Client: The target is the PCRF domain-containing protein from Planctomycetota, and the binder is a nanobody.
Target sequence: MTATPVLDRQFLAMRAKLLELAADFDRLERSGELAAADPRLTQLEEAVATLRESGSQRAEKIQHVFSRDYDPQWRSQMNL
Starting nanobody: QVQLVESGGGLVQAGGSLRLSCAASERTDSIYAMGWFRQAPGKEREFVAAILLLLGATDYADSVKGRFTISRDNNKNTISLQMNSLKPEDTAVYYCAAGELARYSRRPEDYDHWGQGTQVTVSS

A model of the two together, with the target as the first chain:
Amino acid sequence: MTATPVLDRQFLAMRAKLLELAADFDRLERSGELAAADPRLTQLEEAVATLRESGSQRAEKIQHVFSRDYDPQWRSQMNL
Amino acid sequence: QVQLVESGGGLVQAGGSLRLSCAASERTDSIYAMGWFRQAPGKEREFVAAILLLLGATDYADSVKGRFTISRDNNKNTISLQMNSLKPEDTAVYYCAAGELARYSRRPEDYDHWGQGTQVTVSS
Repeated sequence: MTATPVLDRQFLAMRAKLLELAADFDRLERSGELAAADPRLTQLEEAVATLRESGSQRAEKIQHVFSRDYDPQWRSQMNL
Repeated sequence: QVQLVESGGGLVQAGGSLRLSCAASERTDSIYAMGWFRQAPGKEREFVAAILLLLGATDYADSVKGRFTISRDNNKNTISLQMNSLKPEDTAVYYCAAGELARYSRRPEDYDHWGQGTQVTVSS
């Protein structure tokens, strides 16, 4: 008997979240031309990359990605 | 280790078109952005175009907007730059670049991997 109680409890919910996120990504990509300079897009890139990392700090790191640590003057840094 | 190989450069008359390609090694899962820079003799390397790999968001230098199109290929290990309505001032060595930083940038120093360059010459 294989005991996987956390996975057993969470698998369907995790699958649903991934499908919802994938659908959102597909809608964003189909919506037209996204501007690479928009800092929310790099936040999404970093968050997705963080999900792939090993370790138990993924949620904390992603919370930091979306915190107020972002430079509020990104337009002037990108000459926009 | 990521290696970038450019192709597609050459000589073309003003008003013509070229398509550059850049193939990346298989290890691209740590790469957030890829793009093109160019360097004319006696000038600093300047930003041309970039694409974010997750959702395909693009950015272009003002001097090429409307004339150049950056795209990802199906396997996402290759990007292309379609260059239309070429002008003599587009003459330069074109470099492919890839960035591992979790922040998009137009600055060359923020890109981690570079190709060898391919010459584009636009005659008047």
The structures and the binding outcomes discussed here are all computed; no affinity has been measured.
The first step makes L52N + L54M. What do the two leucines do beforehand?

Consultant: Residues are numbered sequentially along each chain. Both leucines sit in the nanobody's CDR2 loop. L52 packs against target A36. L54 packs against target F25, E45 and V48, and its backbone hydrogen-bonds to E45. With both mutations, the modelled interaction gets weaker, so the starting design remains the parent. Neither new side chain finds a well-defined place in the model. Asparagine probably gives up leucine's greasy contact with A36, but the two changes came together and neither can be blamed alone.

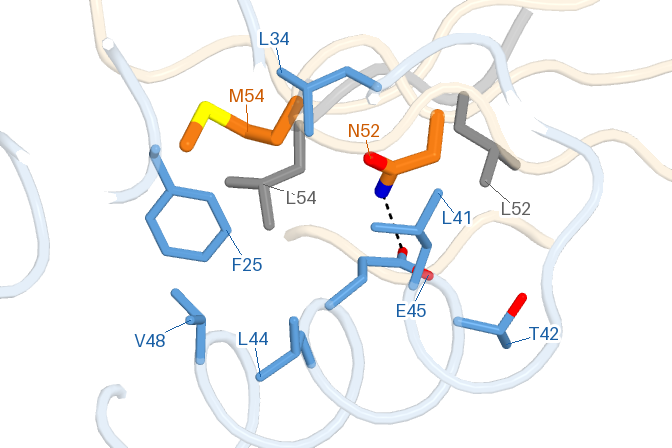
L52N + L54M near target residues F25, L34, L41, T42, L44, E45 and V48; old side chains are gray, new ones orange and target residues blue. Only one of the repeated predictions is pictured each time, with dashes for its possible hydrogen bonds; only those that persist from model to model count as bonds in the text.

Client: Next is Y32N, in CDR1. What is at stake there?

Consultant: Binder Y32 packs its ring against target A49. Replacing it with asparagine is predicted to destabilize the complex, and the parent is unchanged. The model can't place N32 with any confidence. A small, polar side chain likely offers little to a nonpolar alanine.

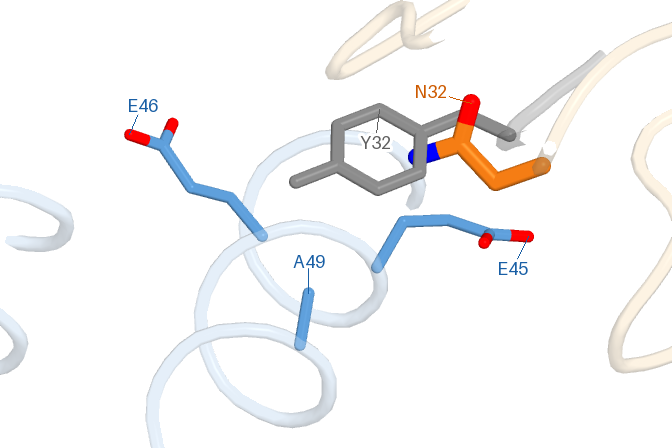
Y32N, laid onto the earlier design's pose, near target residues E45, E46 and A49.

Client: Then L54F + A57I, both in CDR2. What does each position contribute in the parent?

Consultant: L54 has the contacts already described, with F25, E45 and V48. A57 is a small residue packed against target L34 and A36. The modelled interaction gets weaker with the pair, which is not kept. Both new side chains are left without a reliable position. Each is bulkier than the one it replaces, so crowding is a fair guess, though the pair can't show which mutation does the harm.

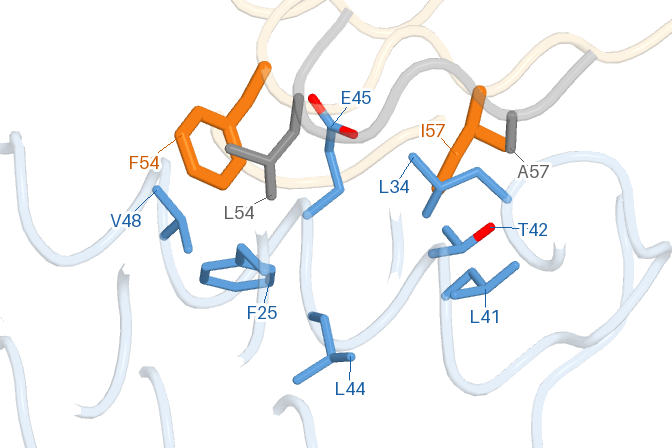
L54F + A57I near target residues F25, L34, L41, T42, L44, E45 and V48.

Client: A57 changes again in the following step, L53W + A57F. Does L53 matter much?

Consultant: Not by its contacts: binder L53 only grazes target E45, while A57 still packs against L34 and A36. This double mutation, too, is predicted to destabilize the complex, and the parent stands. Neither aromatic ring settles in the model. Added bulk may again be the problem, but the result belongs to the pair.

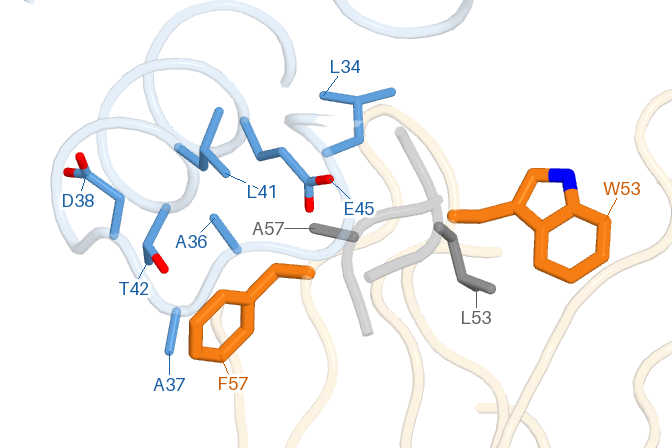
L53W + A57F near target residues L34, A36, A37, D38, L41, T42 and E45.

Client: What about A57W + T58I?

Consultant: A57 has the same two neighbors, L34 and A36. Beside it in CDR2, T58 hydrogen-bonds to those same target residues, backbone to backbone, so its side chain isn't making the bonds. Once more the modelled interaction weakens, and the parent carries on. The positions of W57 and I58 are both uncertain. Tryptophan is far larger than alanine and could disturb this close contact, but T58I may share the blame.

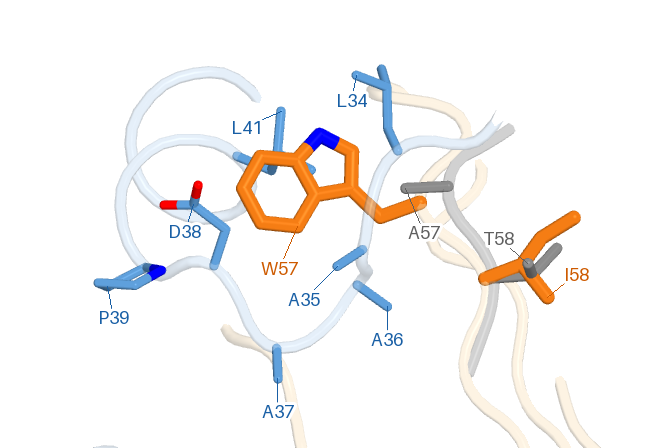
A57W + T58I, laid onto the earlier design's pose, near target residues L34, A35, A36, A37, D38, P39 and L41.

Client: Now CDR3, with A102R + Y104F. What do those residues touch?

Consultant: Binder A102 packs against target E46, and Y104 against target A36 and A37. On paper, arginine brings a positive charge toward an acidic residue, and phenylalanine keeps the ring while dropping the hydroxyl. Together they are predicted to destabilize the complex, so neither is kept. The model gives no dependable position for either side chain, and the contacts don't explain which change costs more.

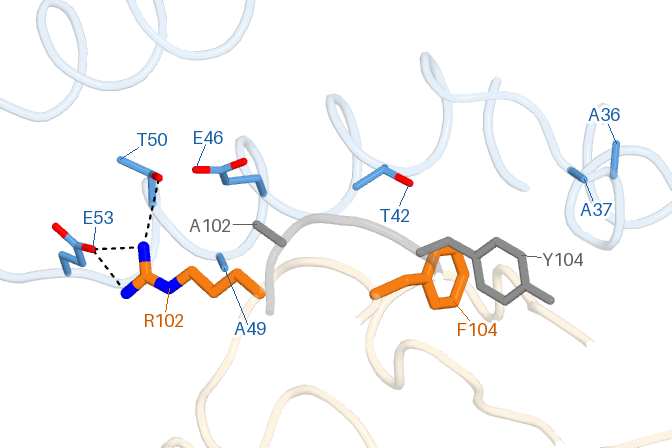
A102R + Y104F near target residues A36, A37, T42, E46, A49, T50 and E53.

Client: L52R + A102G returns to two positions already tried. What happens?

Consultant: In the parent, L52 packs against target A36 and A102 against target E46. The modelled interaction gets stronger, and both mutations are carried forward. R52 now packs against A36 and L41, hydrogen-bonds to T42 and to the backbone of A36, and forms a salt bridge with E45. G102 only brushes T42. There is a price: L54 loses its backbone hydrogen bond to E45 and its packing on V48. Arginine's positive charge beside an acidic residue is the likely gain, though A102G came with it and its own share is unknown.

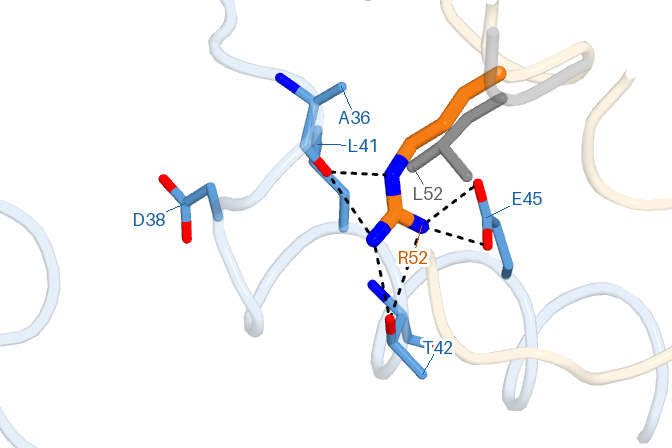
L52R near target residues A36, D38, L41, T42 and E45.

Client: On that new parent, T58K is made alone. What is T58 doing now?

Consultant: Very little: in this parent it merely skims target L34 and A36. The lysine is predicted to stabilize the complex, and T58K joins the parent. Yet K58 skims the same two residues just as lightly, so the contacts don't explain the gain. Its positive charge might suit a target surface with several acidic residues, but no salt bridge appears.

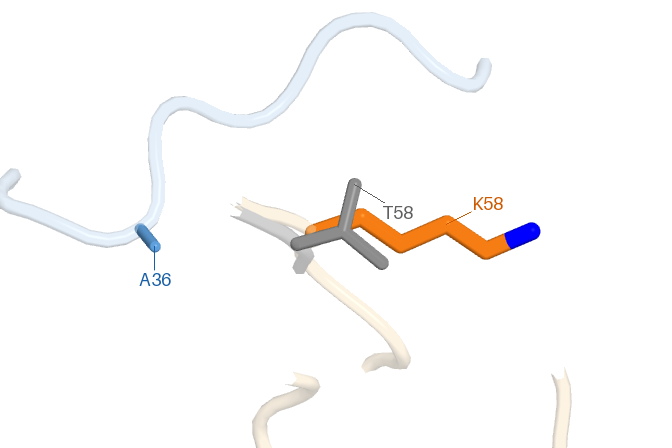
T58K near target residue A36.

Client: L55Y comes next. Where does L55 sit?

Consultant: It is in CDR2, packed against target F25, L28 and L34, a thoroughly greasy set of neighbors. With tyrosine there, the modelled interaction becomes much weaker, and the parent keeps L55. The new ring has no trustworthy position. Tyrosine is larger than leucine and carries a polar hydroxyl, either of which could spoil the fit.

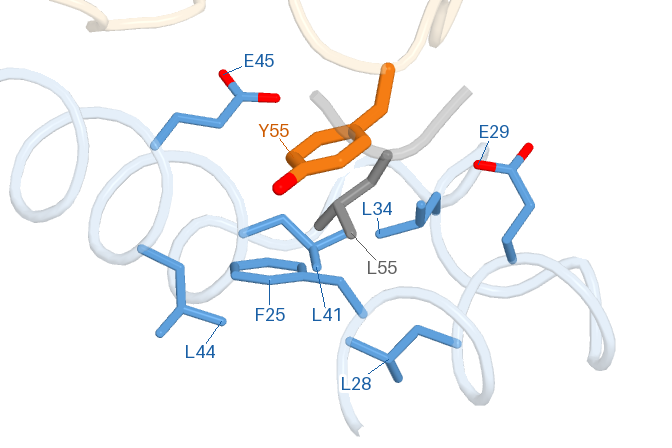
L55Y near target residues F25, L28, E29, L34, L41, L44 and E45.

Client: And Y104L, which swaps an aromatic side chain for a greasy, non-aromatic one?

Consultant: Y104 in CDR3 packs against target A36 and A37. The swap is predicted to destabilize the complex severely, and it is dropped. L104 still packs against A36 but no longer against A37, and binder L54 loses its packing on target L44. Leucine lacks tyrosine's broad ring, which probably covers the alanines better.

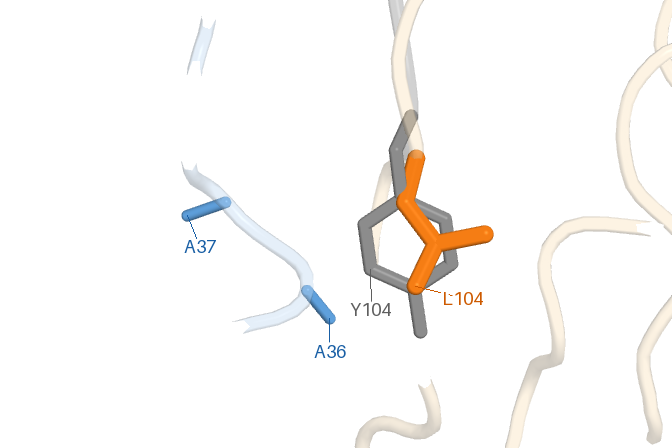
Y104L near target residues A36 and A37.

Client: A57Q changes position 57 with no partner. What does that isolate?

Consultant: It tests the alanine that packs against target L34 and A36. The modelled interaction weakens greatly, this time from a single mutation, and A57 stays in the parent. The model is unsure where Q57 goes. Glutamine is longer and polar, a plausible mismatch for two nonpolar neighbors.

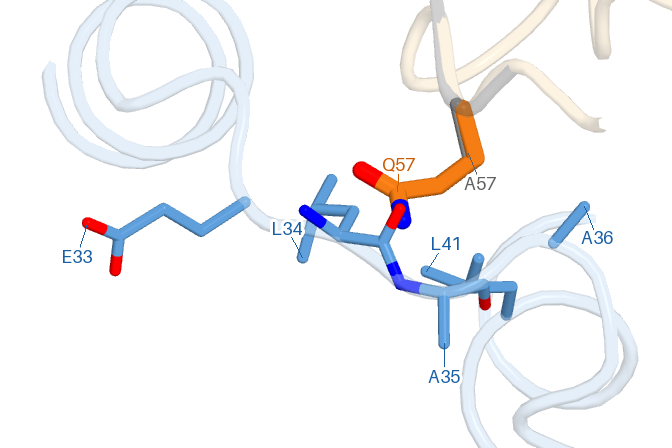
A57Q, laid onto the earlier design's pose, near target residues E33, L34, A35, A36 and L41.

Client: L55P + G56L changes two neighbors in CDR2. What are they touching?

Consultant: L55 packs against target F25, L28 and L34; G56 just brushes target E29. The pair is predicted to destabilize the complex by a wide margin, leaving the parent as it was. Neither new residue is placed confidently. Proline is smaller than leucine and stiffens the backbone, which may pull the loop out of shape, but G56L could contribute as well.

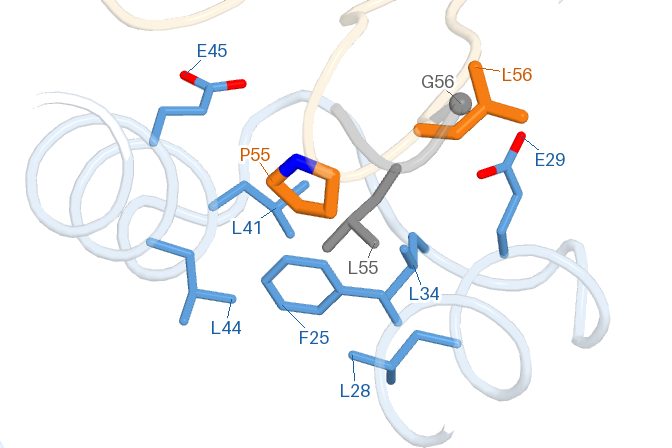
L55P + G56L, laid onto the earlier design's pose, near target residues F25, L28, E29, L34, L41, L44 and E45.

Client: Y32F goes back to CDR1 and removes only a hydroxyl. Has anything changed around Y32?

Consultant: Yes, in the current parent it packs against target E45 rather than A49. Phenylalanine leaves the modelled interaction about where it was, and the parent keeps Y32. F32 packs against E45 just as the tyrosine did, which suggests that the hydroxyl adds little.

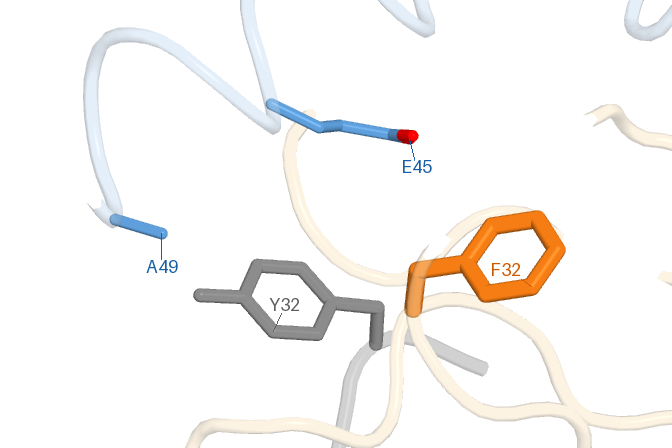
Y32F near target residues E45 and A49.

Client: Y32V takes away the whole ring. What then?

Consultant: The starting point is the same, Y32 packed against target E45. Valine is predicted to stabilize the complex, and Y32V is carried forward. V32 keeps the packing on E45, while binder D59 newly packs against target A36. A compact nonpolar side chain seems to be enough here; why it should beat a ring is not clear from the contacts.

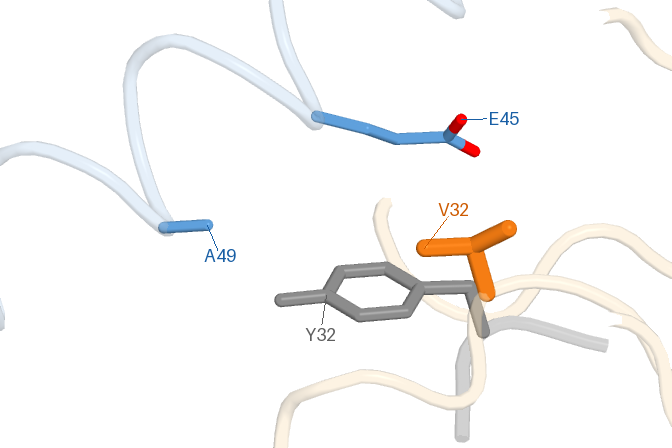
Y32V near target residues E45 and A49.

Client: Y104G strips position 104 of its side chain. What does Y104 still hold?

Consultant: In this parent it packs against target A36 alone. Losing it makes the modelled interaction far weaker, and the mutation is rejected. G104 has no lasting contact with the target. D59 also lets go of A36, and the salt bridge from binder R72, in the framework, to target E29 disappears; L55 gains packing on L41. With no side chain, glycine cannot replace the tyrosine's packing.

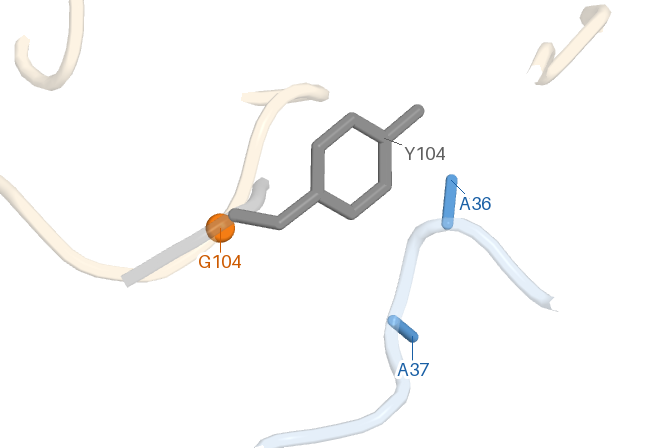
Y104G near target residues A36 and A37.

Client: R52N puts asparagine where the parent now has arginine. What does R52 have to lose?

Consultant: It packs against target A36 and L41, hydrogen-bonds to T42 and the backbone of A36, and pairs with E45 in a salt bridge. The mutation is predicted to destabilize the complex strongly, so R52 stays. N52 has no clear position in the model. Asparagine is shorter and uncharged, so it can't restore the salt bridge.

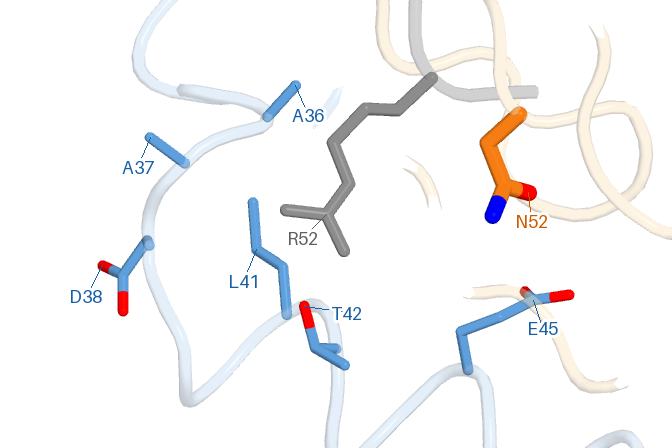
R52N near target residues A36, A37, D38, L41, T42 and E45.

Client: Which design stands at the end?

Consultant: The parent carrying Y32V + L52R + T58K + A102G. Its modelled interaction is far stronger than the starting design's, though the predicted interface earns only moderate confidence.
Final nanobody: QVQLVESGGGLVQAGGSLRLSCAASERTDSIVAMGWFRQAPGKEREFVAAIRLLLGAKDYADSVKGRFTISRDNNKNTISLQMNSLKPEDTAVYYCAAGELGRYSRRPEDYDHWGQGTQVTVSS

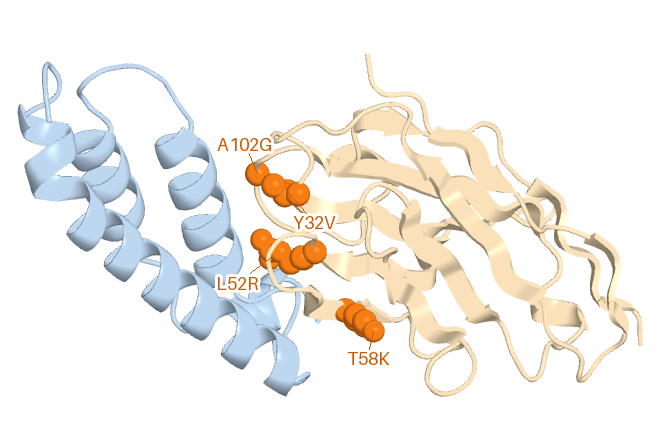
The whole final complex, with the target pale blue, the binder pale orange and the side chains that differ from the start shown as orange spheres.

Client: So what does this target want from a binder?

Consultant: The predictions favor a greasy CDR2 core with charge beside it. L55 packs against target F25, L28 and L34, and L54 against F25, L44, E45 and V48. Keep leucine at 55, since tyrosine alone costs a great deal. At 54 the evidence is softer, because methionine and phenylalanine were tried only alongside other mutations.

Position 52 favors a long, positive side chain that can reach target E45; asparagine does badly there. Binder R72 makes a similar salt bridge with target E29, and binder D29 pairs with the target's own R52, though neither was varied.

Position 57 favors small alanine against L34 and A36. Glutamine fails alone, and the larger isoleucine, phenylalanine and tryptophan all fail in pairs. Position 104 favors tyrosine against A36: leucine and glycine both cost heavily, while phenylalanine was never tested alone. Position 32 favors a nonpolar side chain, with valine ahead of phenylalanine and asparagine a poor choice.

Lysine at 58 helps for reasons the contacts don't show, and glycine at 102 is unproven by itself. Above all, avoid bulk at 57, lost packing at 104 and an uncharged stub at 52.